# Design review: a nanobody against the ClpP protease subunit

The target is the proteolytic subunit of a bacterial ATP-dependent Clp protease.

Target sequence: MIIAQILFLQSEDPEKDINVYINTPGGSVTSGLAIYDTMQFVKPDIATYCVGQAASMGALLLAAGSKGKRFALPHARIMIHQPWGGVQGAAEDIHIQAREILRLRDKINELIAKHTNQPLEKVRKDTDRDYFMNAEEAKEYGVIDTVIYPKEEQK

Starting nanobody, numbered sequentially along the chain: EVQLVESGGGVVQPGGSLRLSCAASGFTISNADLYWYRQAAGIERELIASINLFGITNYVDSVKGRFTISRDNSENTMYLQMNSLRAEDTGLYYCTAEEPSELGEIFLGGDTYWGQGTLVTVSS

Co-folded model of the target and the binder:
Amino acid sequence: MIIAQILFLQSEDPEKDINVYINTPGGSVTSGLAIYDTMQFVKPDIATYCVGQAASMGALLLAAGSKGKRFALPHARIMIHQPWGGVQGAAEDIHIQAREILRLRDKINELIAKHTNQPLEKVRKDTDRDYFMNAEEAKEYGVIDTVIYPKEEQK
Amino acid sequence: EVQLVESGGGVVQPGGSLRLSCAASGFTISNADLYWYRQAAGIERELIASINLFGITNYVDSVKGRFTISRDNSENTMYLQMNSLRAEDTGLYYCTAEEPSELGEIFLGGDTYWGQGTLVTVSS
């Protein structure tokens, strides 16, 4: 379990950076926020690396790495968007669930804005639909700090 | 069986240089985050240098600019080049390797392997 492993790594050496390598199309918002909270709580710096893709909650986790320690490989794909889903039930149940989804959307946009240093209104617009970035665009947006290029030197 | 074997320790004068080697067997170092620790007598072991699987390096302030961590994936060996050695650098030097474990679509540290240590003595 990711949370348990982060806490274990802290207990092993609280001064040692925790390297988190991300390759995900996204996932549950509540599970992602639990990982996010753990990353912000622990004493060690978190170095995040996008390897392949970081979409949805994965993009938030990537951006939530420690300042200066957020990376992506050159062909990485990063995507941000609002949470989405469906609800069914009695009219009042639908209303309750819709309020919760909207609340989560607002929270996620606030966190993305915080970690990218982008204006909240820009993030709201960008996440209204799927917003894809390559590694260099993600750096310019503020999701990552550095794109890792392999050596260009030939054998 | 995973093994890490340090070598290259010895006695050196202040200002001198040593290169430590950490030869790995039973796994491929290109798949691991690699670390050097040192332990002086009566002191807790301290992390002094790291290199992750993408080549990002970090150093504790006391060695920054003097020590260089590197890896040679073709020899399955990690190195620590130690220049401008000081008496305070005396200690037992360990290499470690940490293979990231897949936890769904996120990878982070799993099994950690340790060498037996190699002694570095800096004395006038």
């Amino acid at each position: 379990m990711i949370i348990a492993q982060i806490l274990f790594l802290q207990s092993e050496d609280p001064e040692k950076d925790i390297n988190v390598y991300i390759n995900t199309p996204g996932g549950s918002v509540t599970s992602g926020l639990a990982i996010y909270d753990t990353m912000q709580f622990v004493k060690p710096d978190i170095a995040t690396y996008c390897v392949g893709q970081a979409a949805s909650m994965g993009a938030l986790l990537l951006a939530a790495g420690s300042k200066g320690k957020r990376f992506a490989l050159p062909h990485a794909r990063i995507m941000i968007h609002q949470p989405w889903g469906g609800v069914q039930g009695a009219a009042e149940d639908i209303h309750i669930q819709a309020r919760e989804i909207l609340r989560l959307r607002d929270k996620i946009n606030e966190l993305i804005a915080k970690h990218t240093n982008q204006p909240l209104e820009k993030v709201r617009k960008d996440t209204d639909r799927d917003y894809f970035m390559n590694a260099e665009e993600a750096k310019e947006y503020g999701v990552i700090d550095t794109v890792i290029y392999p050596k260009e030197e030939q054998k | 069986e995973v093994q890490l074997v340090e070598s290259g320790g010895g006695v050196v004068q202040p200002g001198g240089s040593l290169r430590l080697s950490c030869a790995a067997s039973g796994f491929t170092i290109s798949n691991a985050d690699l670390y050097w620790y040192r332990q002086a007598a009566g002191i807790e072991r301290e992390l002094i240098a790291s290199i992750n699987l993408f080549g990002i390096t970090n150093y504790v302030d006391s060695v920054k600019g003097r020590f260089t961590i590197s890896r040679d994936n073709s020899e399955n060996t990690m190195y620590l080049q130690m220049n401008s050695l000081r008496a305070e650098d005396t200690g037992l030097y360990y290499c470690t390797a940490e293979e990231p474990s897949e936890l769904g679509e996120i990878f982070l540290g799993g099994d950690t392997y340790w060498g037996q240590g190699t002694l570095v003595t800096v004395s006038s």

All structures and binding outcomes here come from computed models of the complex, not from measurements.

## Step 1: N52H

N52H, in CDR2, is predicted to bind worse than the starting design. N52 hydrogen-bonds to target Y21 and Y49, whereas histidine lies against both rings but bonds only to Y21. The missing bond to Y49, or the added bulk, may explain the loss.

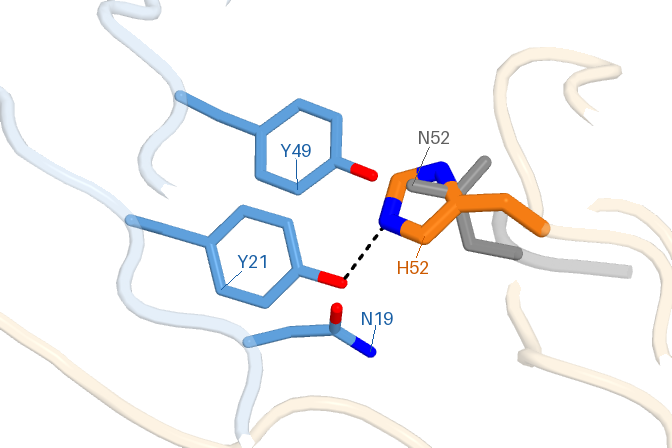
N52H beside target N19, Y21 and Y49, with the old side chain gray, the new one orange and target residues blue. These views use one predicted model apiece and draw its polar contacts as dashes; only those that persist from model to model count as bonds in the text.

## Step 2: I106N

With I106N in CDR3, the nanobody is predicted to bind far worse. I106 rests against target I2, and a polar amide is probably a poor substitute in that hydrophobic contact. The variant cannot be placed reliably on the target, so its own contacts are unknown.

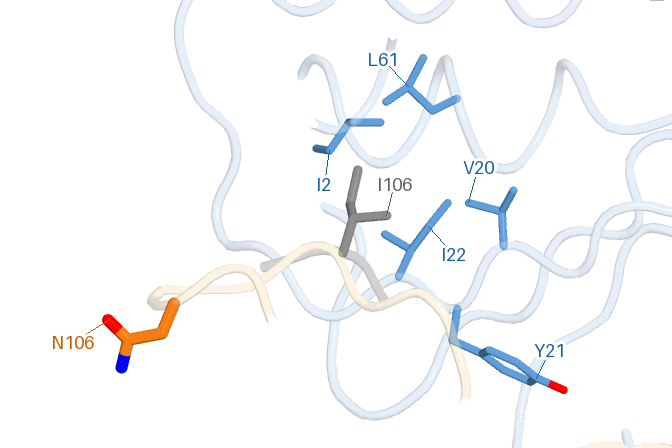
I106N overlaid on the earlier design's pose, near target I2, V20, I22 and L61.

## Step 3: F107V

The CDR3 mutation F107V is predicted to bind worse. Valine keeps the main-chain hydrogen bond with target Y21 but loses phenylalanine's packing against that residue. Binder N52 also loses its bond to Y21, P100 its contact with Y21, and L103 its contact with target I2. Valine seems too short to support this patch.

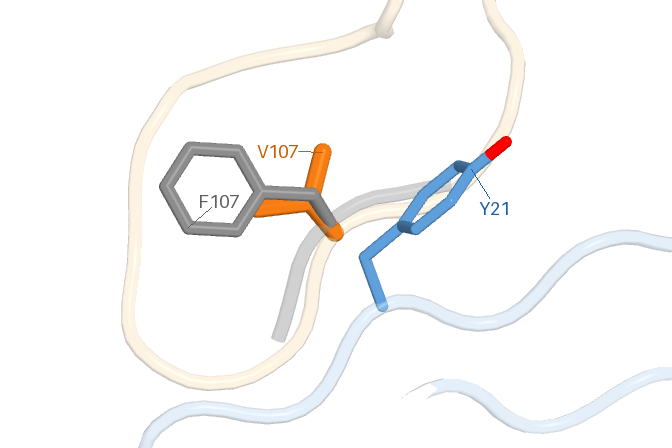
F107V beside target Y21.

## Step 4: D33G

Predicted binding is far worse with D33G in CDR1. D33 hydrogen-bonds to target N19 and Y21, and glycine has no side chain to take over. No reliable complex emerges, which suggests that these bonds anchor the loop, although added backbone flexibility could also matter.

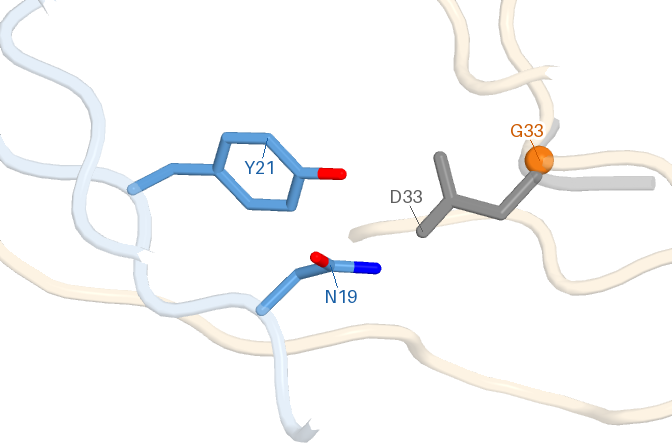
D33G beside target N19 and Y21.

## Step 5: F54L, F107V and G110Y

Combining F54L in CDR2 with F107V and G110Y in CDR3 gives a design predicted to bind far worse. L54 still meets target Y21 and Y49 but gives up V51, L73 and I148, and V107 again retains only its backbone bond. Binder N52 and I56 lose contacts too. New packing by binder Y110 on target Q5, and by binder D33 on Y21, apparently cannot compensate.

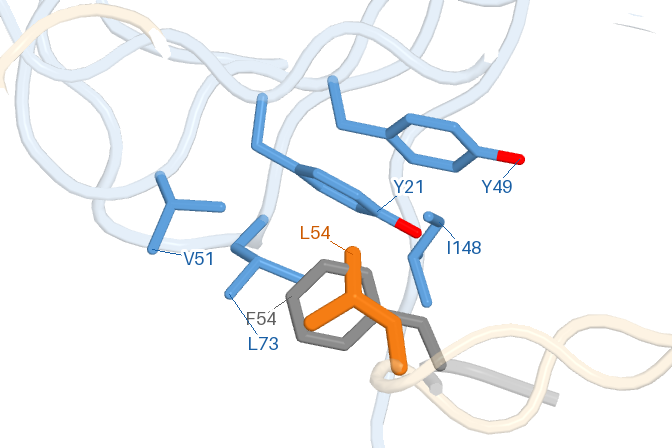
F54L among target Y21, Y49, V51, L73 and I148.

## Step 6: E105D and F107L

Together, E105D and F107L in CDR3 are predicted to bind better, and this design becomes the running best. D105 keeps the backbone bond with target N23 and the hydrogen bond and packing with T24, but no longer reaches P25. Unlike valine, L107 preserves packing against target Y21, although binder P100 loses its contact there. These contacts do not explain the gain, and neither mutation can be credited alone.

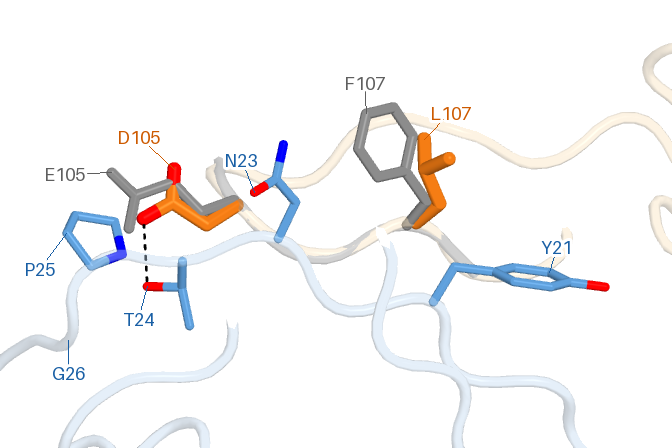
E105D and F107L with target Y21, N23, T24 and P25.

## Step 7: F54R and L108Q

The variant carrying F54R in CDR2 and L108Q in CDR3 is predicted to bind far worse. In the running best, F54 contacts target Y21, V51, L73 and I148, while L108 contacts target I2, Q5, I6 and V20. The variant has no dependable pose, plausibly because charged or polar groups are costly to bury on these largely hydrophobic surfaces.

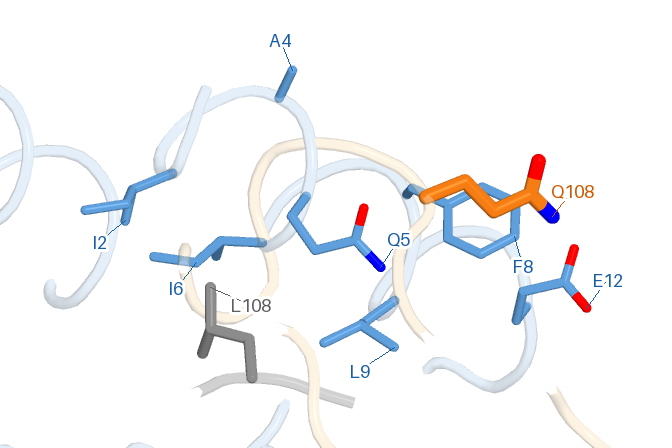
L108Q overlaid on the earlier design's pose, near target I2, Q5, I6 and L9.

## Step 8: I56V

I56V, in CDR2, leaves predicted binding about the same. Valine touches target F71 and I148 just as isoleucine does, so the extra carbon appears dispensable. The running best keeps I56.

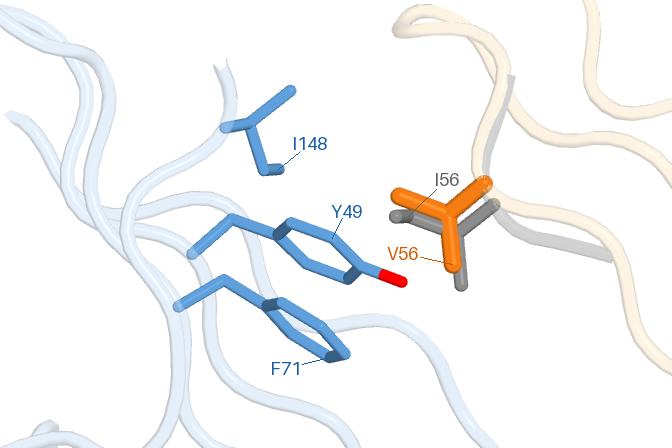
I56V beside target Y49, F71 and I148.

## Step 9: F54L

On its own, F54L is predicted to bind worse. Leucine keeps target Y21, V51 and L73 and picks up Y49, but loses I148. Binder N52 gives up its bond to Y21 and its packing on Y49, and binder I56 parts from target F71. The aromatic ring probably fills this site better and helps seat the rest of CDR2.

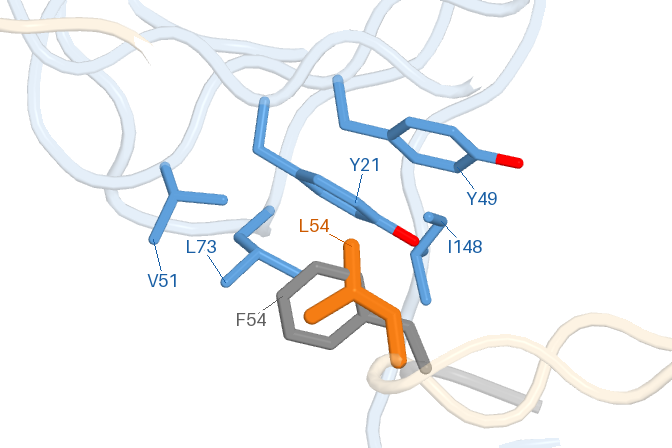
F54L with target Y21, Y49, V51, L73 and I148.

## Step 10: E98Q

E98Q, in CDR3, is predicted to bind about as well as the running best and is not adopted at this step. A salt bridge to target K16 gives way to hydrogen bonds with target E12 and K16. A neutral polar group seems to serve as well as the charge.

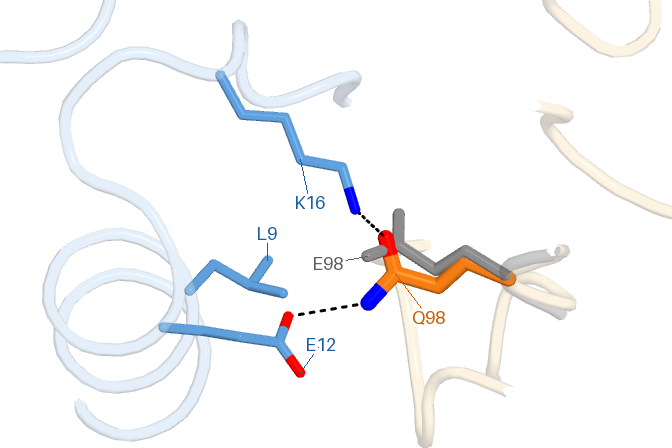
E98Q beside target L9, E12 and K16.

## Step 11: D33M, F54S and L103Q

D33M, F54S and L103Q, one in each CDR, make predicted binding far worse, and the model finds no convincing complex. Methionine cannot reproduce the hydrogen bonds of D33 to target N19 and Y21. Serine lacks the broad hydrophobic face of F54, and glutamine adds polarity where L103 meets target M1, I2 and Q5. Any of these could contribute.

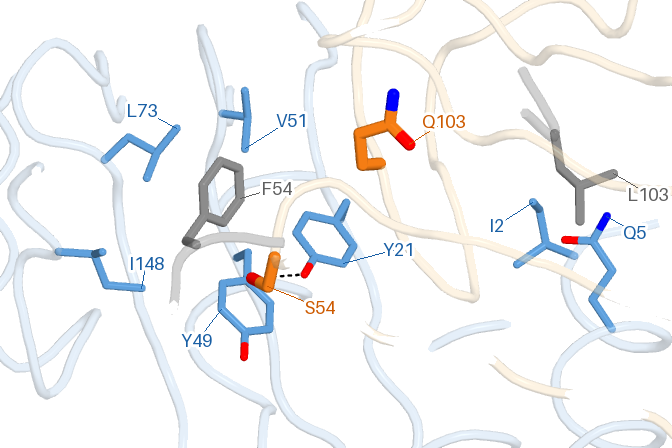
F54S and L103Q with target I2, Q5, Y21, V51, L73 and I148.

## Step 12: D105W, L107F and G109W

With D105W, L107F and G109W, all in CDR3, the design is predicted to bind far worse. In the running best these positions hydrogen-bond through their backbones to target N23, Y21 and Q5, respectively, but the variant's placement is uncertain. Since the starting design accommodates F107, crowding by either tryptophan is the likelier cause.

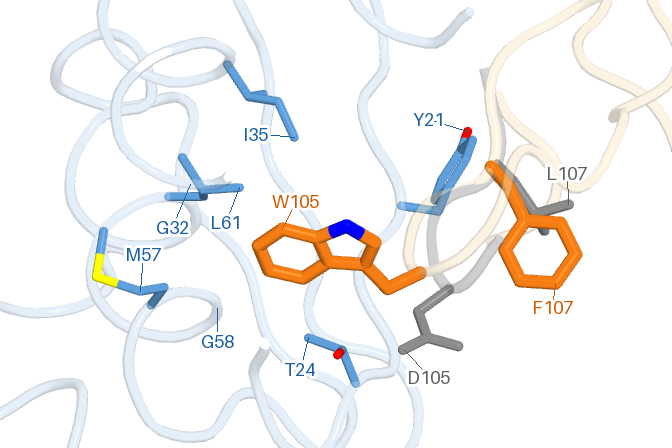
D105W and L107F with target Y21, T24, I35, M57 and L61.

## Step 13: D105S and G109A

The CDR3 pair D105S and G109A is predicted to bind far worse. S105 holds the backbone bond with target N23 and still touches T24, but loses the hydrogen bond to T24. A109 keeps its backbone bond to target Q5 and adds contact with L9. The lost bond, which both glutamate and aspartate make, is a plausible cause, though replacing the flexible glycine may also hurt.

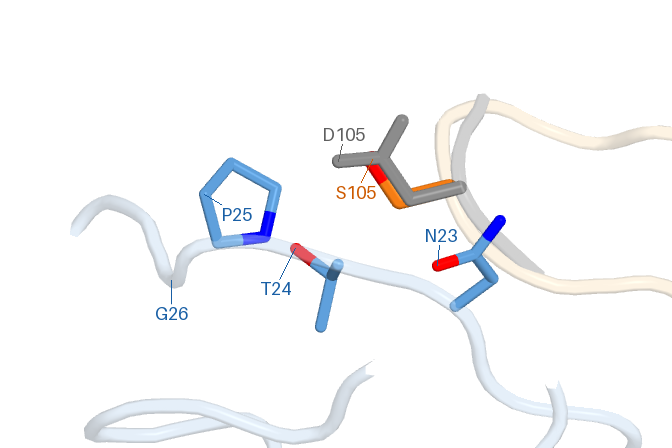
D105S beside target N23, T24, P25 and G26.

## Step 14: Y35Q and N52I

Y35Q in CDR1 and N52I in CDR2 yield far worse predicted binding, with no trustworthy pose. Y35Q removes the ring that lies against target K16, and an isoleucine side chain cannot replace the hydrogen bonds of N52 to target Y21 and Y49. Their effects cannot be separated.

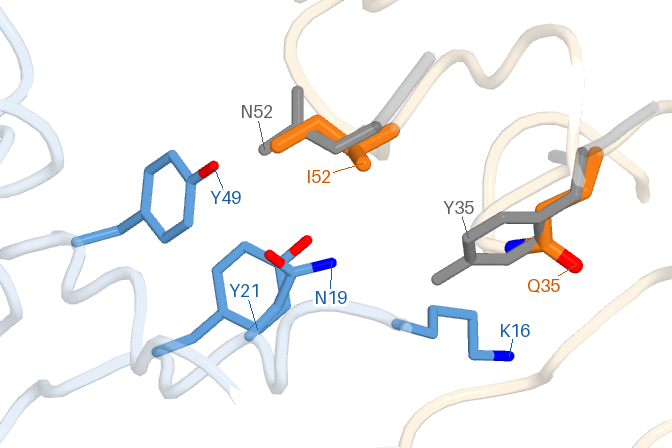
N52I and Y35Q with target K16, N19, Y21 and Y49.

## Step 15: N52S

N52S is predicted to bind better and joins E105D and F107L in the running best. Serine keeps the hydrogen bond to target Y49 but not the one to Y21. The backbone of binder L53 now bonds to Y21 instead, and binder I56 gains contact with Y49. A small polar residue may let CDR2 settle more snugly than histidine or asparagine allows.

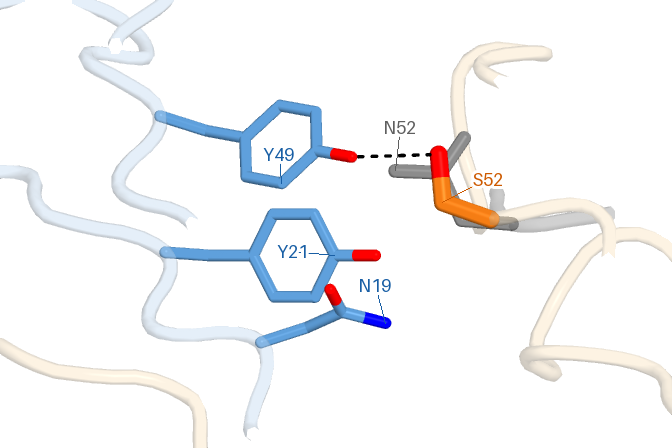
N52S beside target N19, Y21 and Y49.

## Step 16: E98Q, L103F and L107W

Adding E98Q, L103F and L107W in CDR3 gives a design predicted to bind better, and all three are kept. F103 reaches target M1 as well as I2 and Q5. W107 retains its backbone bond and packing with target Y21 and extends onto N23, while Q98 trades the salt bridge to target K16 for a hydrogen bond. Binder D33 gains packing on target N19, and binder G109 loses its bond to Q5. Because E98Q alone changes little in step 10, the larger aromatic surfaces are the likely source of the gain, though neither is tested separately.

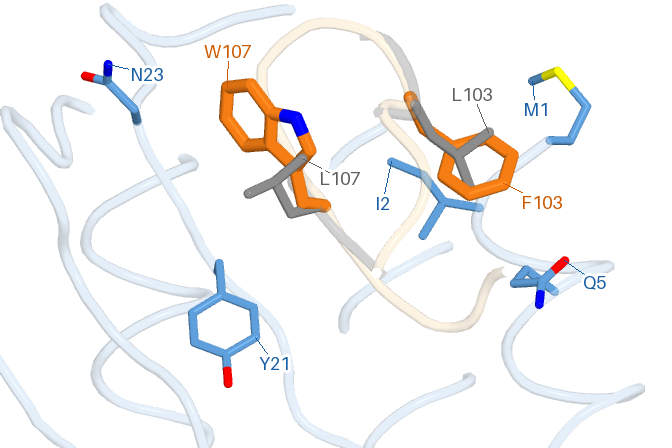
L107W and L103F with target M1, I2, Q5, Y21 and N23.

## What the predictions favor

The best design overall carries N52S, E98Q, L103F, E105D and F107W. It is predicted to bind far better than the start, with a confidently modelled interface.

Final sequence: EVQLVESGGGVVQPGGSLRLSCAASGFTISNADLYWYRQAAGIERELIASISLFGITNYVDSVKGRFTISRDNSENTMYLQMNSLRAEDTGLYYCTAQEPSEFGDIWLGGDTYWGQGTLVTVSS

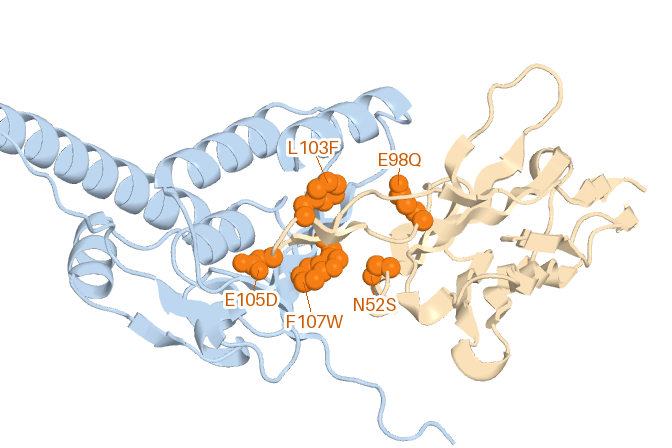
The final complex, with the target pale blue, the binder pale orange and side chains that differ from the start as orange spheres.

The predictions favor a binder built around target Y21, which binder D33, L53, F54, P100 and W107 all contact. In CDR1 and CDR2, they favor aspartate at 33 to bond with target N19 and Y21, a small polar residue at 52 to bond with target Y49, and phenylalanine at 54 to cover target V51, L73 and I148. Position 56 accepts isoleucine or valine.

In CDR3, the backbones of 105 and 107 pair with target N23 and Y21. The better models have aspartate at 105, bonding to target T24, and a large hydrophobic side chain at 107. Nonpolar residues at 103, 106 and 108 cover the surface around target I2. Either glutamate or glutamine at 98 engages target K16, alongside binder Y35 and L47.

The clearest things to avoid are glycine at 33, histidine at 52, leucine at 54, asparagine at 106 and valine at 107. Combined mutations also argue, less firmly, against polar residues at 54, 103 or 108, against replacing Y35 or the acid at 105, and against added bulk at 109.